Designing a minibinder for a Fusobacterium phage tail terminator protein

The target is a phage tail terminator family protein from Fusobacterium, or possibly one domain of it.

Target sequence: MKWIDIRNALNKIISEKLKVNPYSEDIDNIKKPCFYIDLIGYKKEFNSEHRELKTIDIDVIYYPKTNGKLTNAEILENLENLDNALEIEGRKVLQVLDRFLTLRNTDIKIVDRVGHYVFSLSLYDLYGKTVDYELIKDLKLRF

Starting binder: QSLKEKFKEIYKKYGVEAPEDVFEDIVLALKFLAKNGLDFEKAHKLMIRSLPNVDSPEVMIKVAEEMLKAFAEYLKKQ

All structures and effects on binding described here are computed, and none has been tested by experiment.

Would V22A, H44K and R49E together be a gain or a loss for the starting binder? A predicted loss. In the binder's helix 3, R49 forms a salt bridge with target D125 and rests against L126, while E49 keeps neither contact and bonds to target R51 through its backbone. K44 reaches target I136, and A22, in helix 2, gives up a faint touch on Y124. An acid near D125 may be unwelcome, but the three swaps cannot be judged separately.

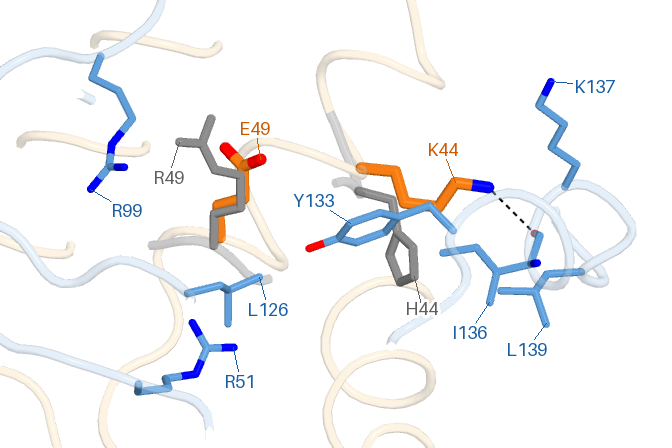
R49E and H44K near target R51, R99, L126 and I136, with old side chains gray, new ones orange and target residues blue. Here and below, any dashes link polar atoms that lie close in one sampled model; the text follows the consensus of the predictions, so the two can differ.

Does V54E bind better or worse than the parent, the best design so far? Worse, by prediction. V54, in the loop after helix 3, makes a backbone hydrogen bond to target R51. Glutamate loses it and only grazes target N47 and S48, while binder N53 lets go of N47. A side-chain swap that costs backbone bonds suggests that the loop has moved.

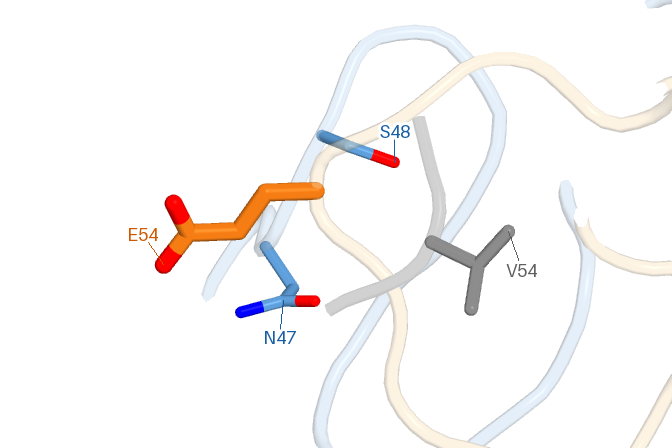
V54E beside target N47 and S48, with the old binder laid onto the new pose.

Does E24K hurt binding? No, predicted binding is essentially unchanged. E24, in helix 2, forms a salt bridge with target R91, and lysine still lies against that arginine despite their like charges. The bridge apparently contributes little, so the parent stays.

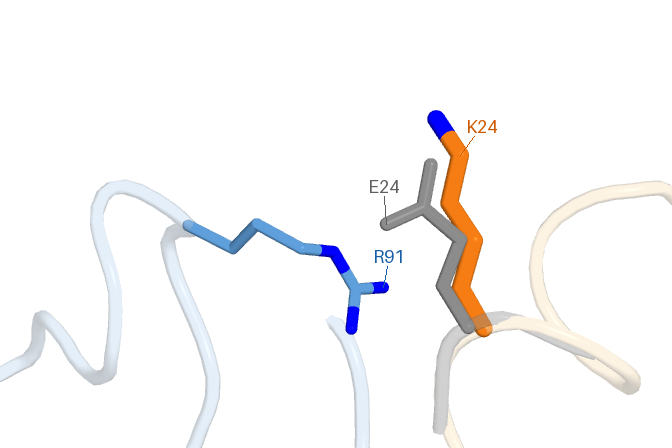
E24K beside target R91.

Does D25K lose or gain affinity? It is predicted to lose a great deal. D25, also in helix 2, pairs with target R91, lies against F100 and hydrogen-bonds to the side chain and backbone of T102. With lysine, the model finds no reliable binding arrangement. A long, positive side chain probably cannot fit this close polar network.

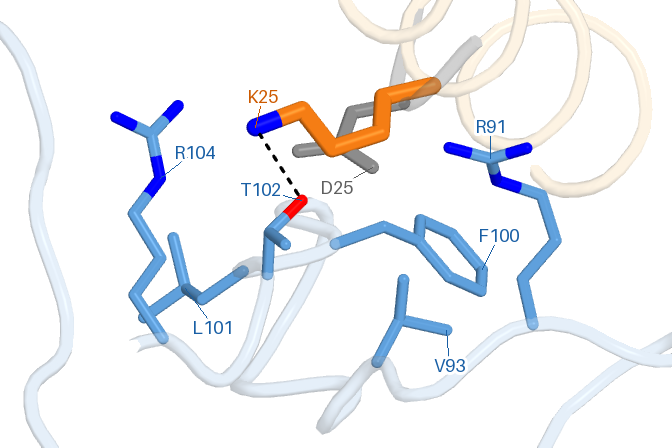
D25K among target R91, F100, T102 and R104.

Would R49W, L68W and K69W be a gain or a loss? A large predicted loss. W49 touches target R99 and L126 but gives up the salt bridge to D125, and binder L46 and S50 lose contact with R99. In helix 4, both new tryptophans meet target F143, which L68 only brushed and K69 did not steadily reach. The bulky rings may crowd the interface, though no single swap can be blamed.

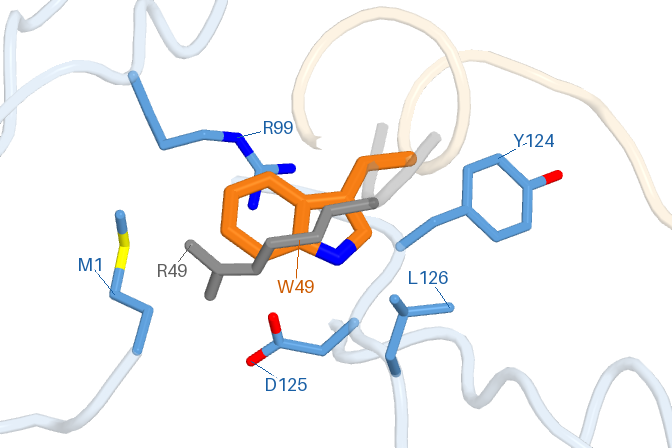
R49W near target R99, Y124, D125 and L126.

Is D55Y a better or worse binder than the parent? Worse, the model suggests. Loop residue D55 skims target S48, whereas tyrosine leans on N47. Binder N53 loses its hydrogen bonds to N47, and binder S50 its bond to target R99, so the ring may disturb the loop's fit.

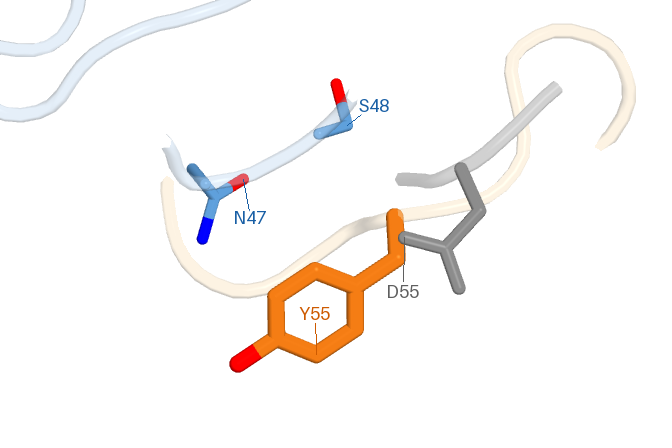
D55Y beside target N47 and S48.

Does A72V hurt binding? No, it is predicted to help, and this candidate becomes the parent. A72, in helix 4, touches target F143, yet valine has no lasting target contact. Elsewhere, binder P52 bonds to target N47 in place of N53, binder D55 bonds to target S48 and E49, and binder S50 releases R99. The effect may be indirect, as the local contacts do not explain it.

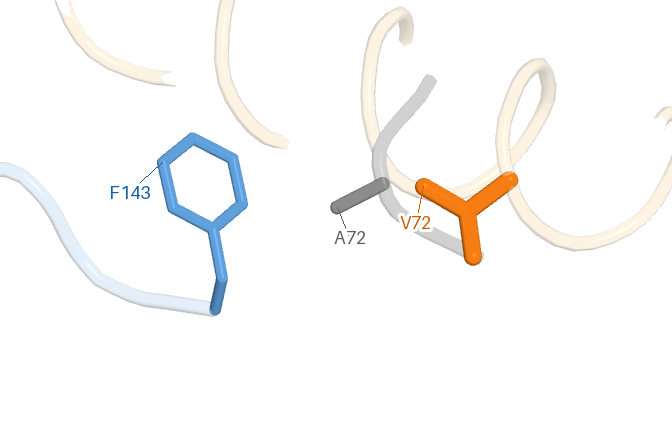
A72V near target F143.

Do H44Y, I48Q and P52A together lose or gain affinity? They lose predicted affinity. Position 44 moves from target F143 to L135, I136 and L139, and Q48, also in helix 3, keeps the backbone bond to target R51. A52 still touches target Y124 but lacks proline's backbone bond to N47, and binder D55 loses its new hydrogen bonds. Removing the rigid proline may loosen the loop, although this candidate does not isolate that swap.

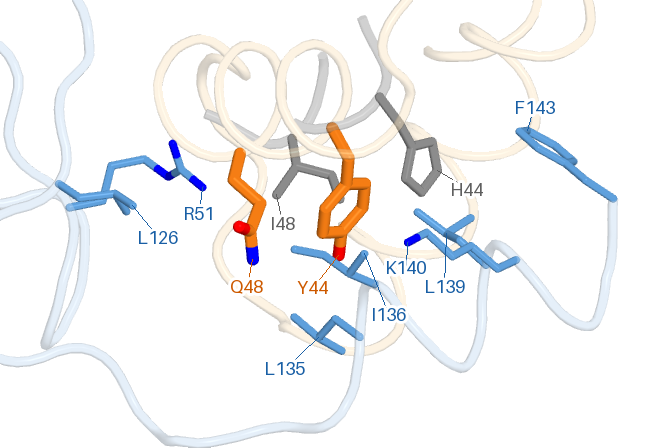
I48Q and H44Y near target R51, L135, I136 and L139.

Would D25N be a gain or a loss? A predicted gain, and it is carried forward. Asparagine trades the salt bridge with target R91 for a hydrogen bond, still bonds to T102, and adds a bond to the backbone of F100. Binder D21 also bonds to T102, while binder K31 loses its salt bridge to E89. An amide is about the size of aspartate's acid group but can donate hydrogen bonds as well as accept them, which plausibly suits this target strand.

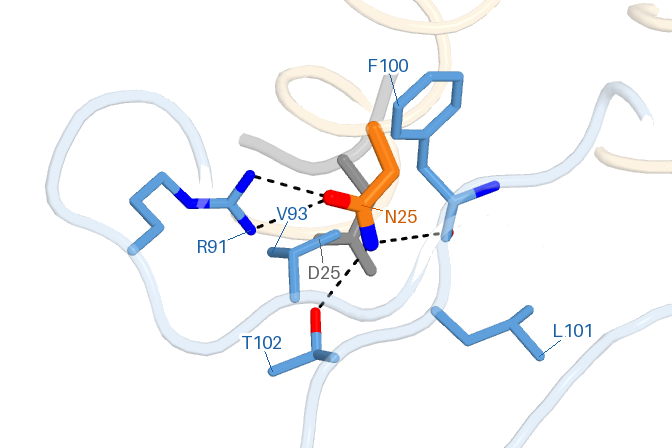
D25N among target R91, F100 and T102.

Does H44F bind better or worse than this new parent? Neither; the prediction is about the same. H44 touches target L139, and phenylalanine adds I136. A nonpolar ring is a reasonable match for this greasy target helix, but the extra contact brings no clear benefit and the parent stays.

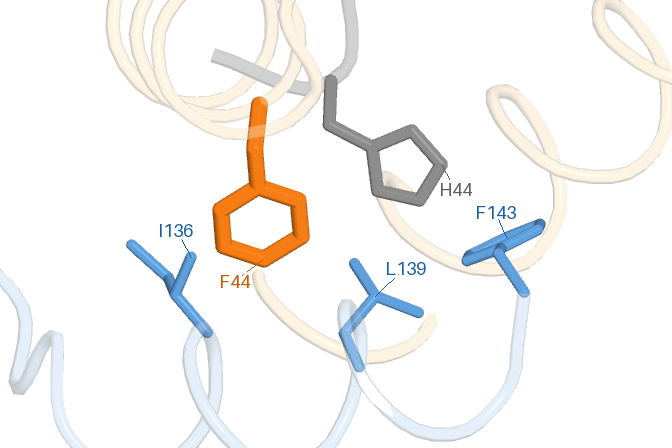
H44F near target I136, L139 and F143.

Does S50T hurt binding? No, the computed result is essentially unchanged. S50, in helix 3, hydrogen-bonds to target R99 in this parent, while threonine simply rests against it. That bond seems dispensable or easily offset, and the swap is not kept.

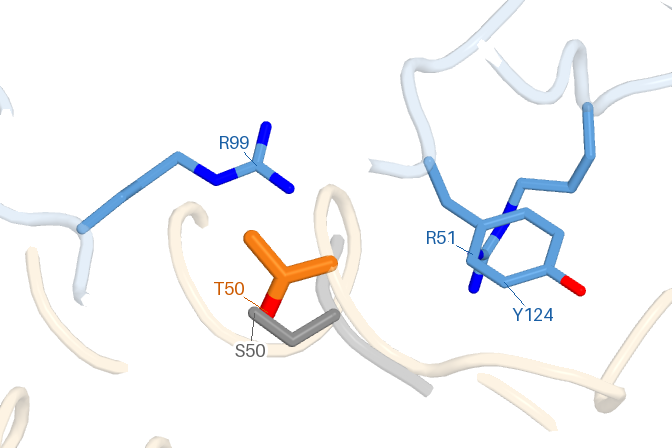
S50T near target R51, R99 and Y124.

Does P52L lose or gain affinity? It is expected to lose affinity. Leucine touches target Y124 just as proline does, but binder L46 and S50 lose contact with target R99, and binder R49 loses its backbone bond to R51. As with the earlier alanine, the likely reading is that proline holds the loop and the adjoining helix end in shape.

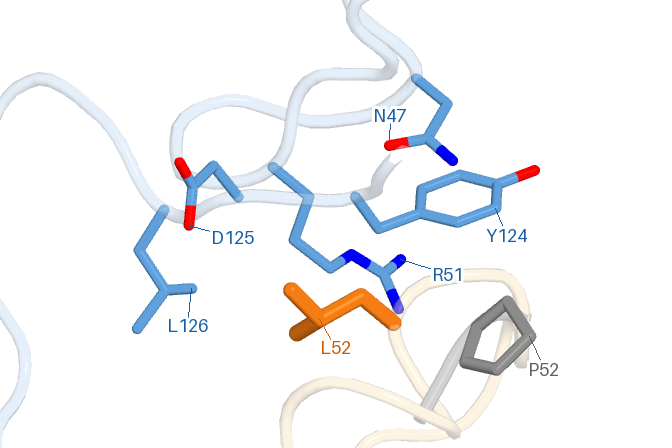
P52L near target N47, R51 and Y124.

Would F40L, H44F and R49L, all in helix 3, be a gain or a loss? A predicted gain, and all three enter the parent. R49 pairs with target D98 but sits near the like charge of R99, whereas L49 nestles among target R51, R99, Y124, D125 and L126. F44 extends beyond L139 to target L135 and I136, and neither residue at 40 steadily touches the target. Binder N53 also gains a backbone bond to Y124.

Leucine plausibly fits the nonpolar parts of its neighbors without arginine's repulsion. Since H44F alone made little difference, the gain probably needs R49L, F40L or some combination of the swaps.

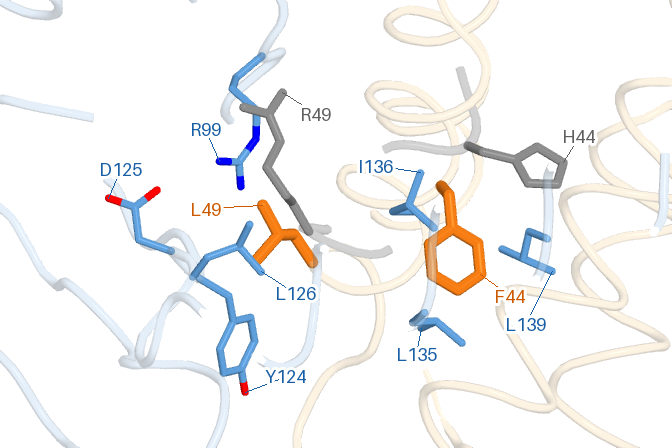
R49L and H44F against target R99, Y124, L126, L135, I136 and L139.

Is D55E a better or worse binder than the parent? Much worse, by prediction. D55 only grazes target N47 and S48, and glutamate has no stable target contact. The binder shifts, separating its E41 from target I136 and its K45 from L126, and breaking the backbone bond from its I48 to target R51. Such faint contacts at 55 do not explain so large a loss, though both glutamate and tyrosine suggest that the loop needs a short side chain here.

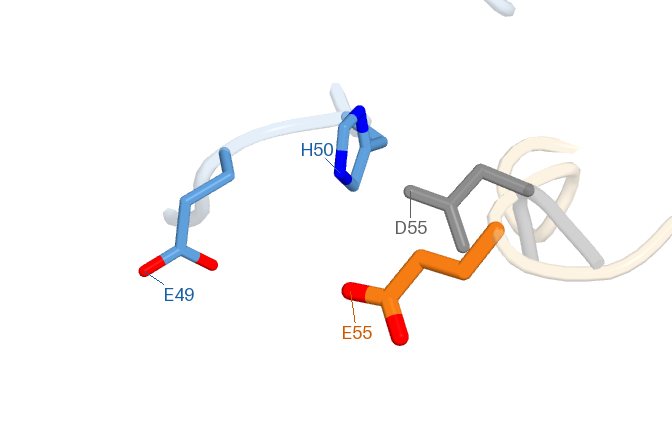
D55E near target E49 and H50, with the old binder laid onto the new pose.

Does L28Q hurt binding? Yes, it is predicted to hurt badly. L28, in helix 2, lies against target F100, and with glutamine the binder cannot be placed with confidence. A polar amide is probably a poor substitute for leucine against that aromatic ring.

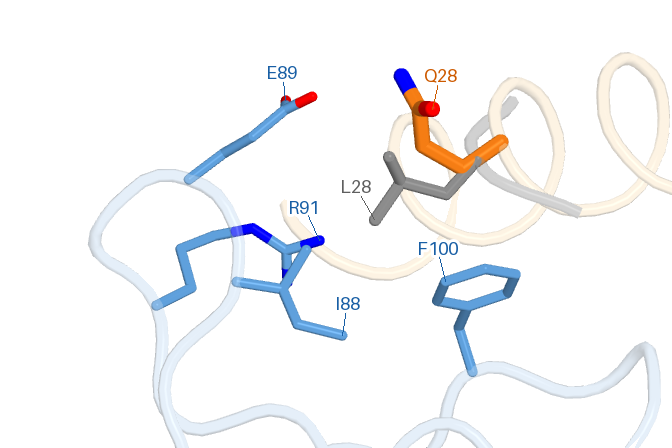
L28Q near target I88, E89, R91 and F100, with the variant laid onto the parent's pose.

Does F32H lose or gain affinity? Predicted affinity falls sharply. F32, a helical turn beyond L28, covers target Q95, D98 and F100, and histidine leaves the model without a dependable complex. Its ring is smaller and more polar, which again points to a need for nonpolar cover over target F100.

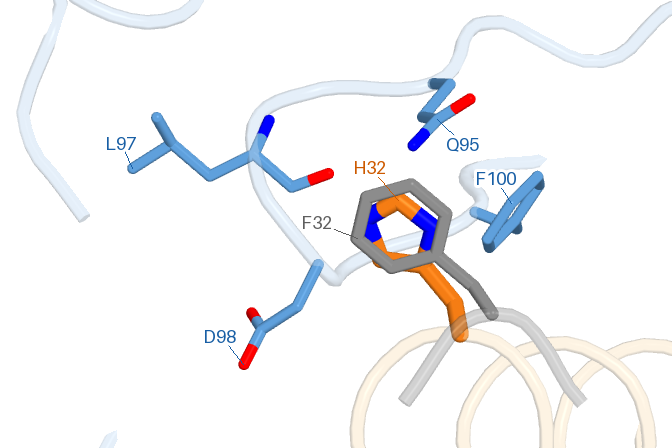
F32H near target Q95, D98 and F100, with the variant laid onto the parent's pose.

Would E24F be a gain or a loss? Neither, in the prediction, so the parent stays. E24 now only rests against target R91, and phenylalanine spreads to E89 and V93 as well, while binder N25 loses its hydrogen bond to R91. Together with the lysine result, this suggests a tolerant position where added contact earns little.

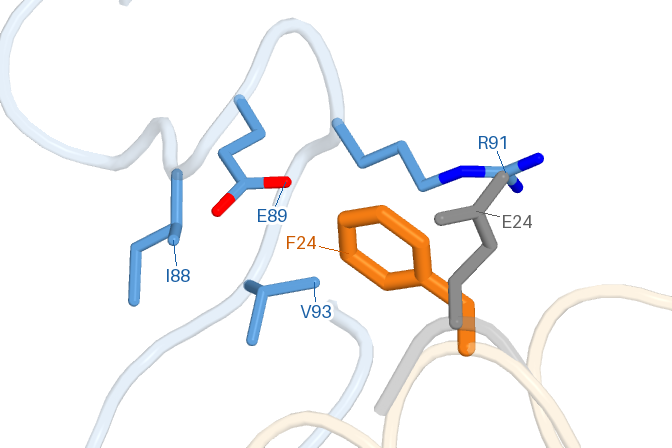
E24F near target E89, R91 and V93.

Does N25D bind better or worse than the parent? Far worse, according to the model, which no longer settles on a trustworthy complex. Aspartate can still accept hydrogen bonds from target R91 and T102, but it cannot donate one to the backbone of F100 as N25 presumably does. The earlier parents tolerated aspartate, so the later swaps may have made the interface more dependent on the amide.

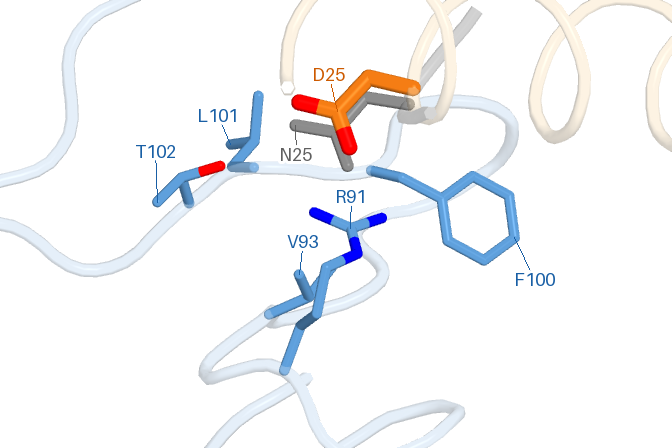
N25D among target R91, F100 and T102, with the variant laid onto the parent's pose.

The best design overall carries D25N, F40L, H44F, R49L and A72V. It is predicted to bind far better than the starting binder, with a confidently modeled interface.

Final binder: QSLKEKFKEIYKKYGVEAPEDVFENIVLALKFLAKNGLDLEKAFKLMILSLPNVDSPEVMIKVAEEMLKAFVEYLKKQ

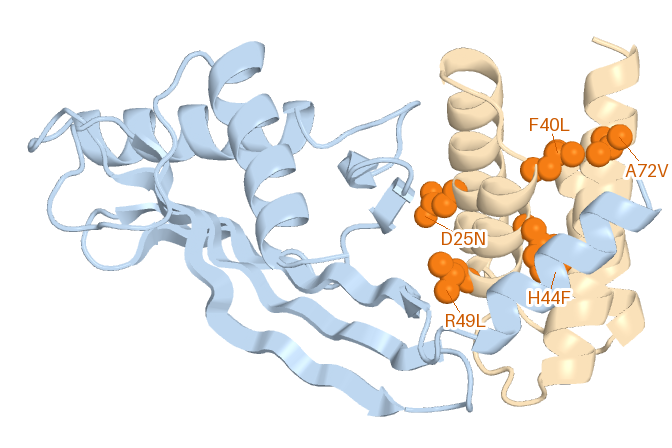
The final complex, with the target pale blue, the binder pale orange and side chains that differ from the start shown as orange spheres.

The predictions favor a binder that covers target F100 with nonpolar side chains, leucine at 28 and phenylalanine at 32, and places asparagine at 25 to hydrogen-bond with target R91, F100 and T102. The best design also sets L49 between target R99, Y124 and L126, and F44 against target L135, I136 and L139, though their benefit appears only in combination with each other and F40L. Valine is favored at 72 for reasons the contacts leave unclear.

The binder's I48, L51 and V54 hold target R51 through backbone bonds, and the predictions favor preserving this stretch with P52, V54 and D55 intact. Positions 24 and 50 tolerate the swaps tried. The changes to avoid, on the same computed evidence, are either charge at 25, polar replacements at 28 or 32, glutamate at 54, larger side chains at 55, and tryptophans at 49, 68 and 69 together.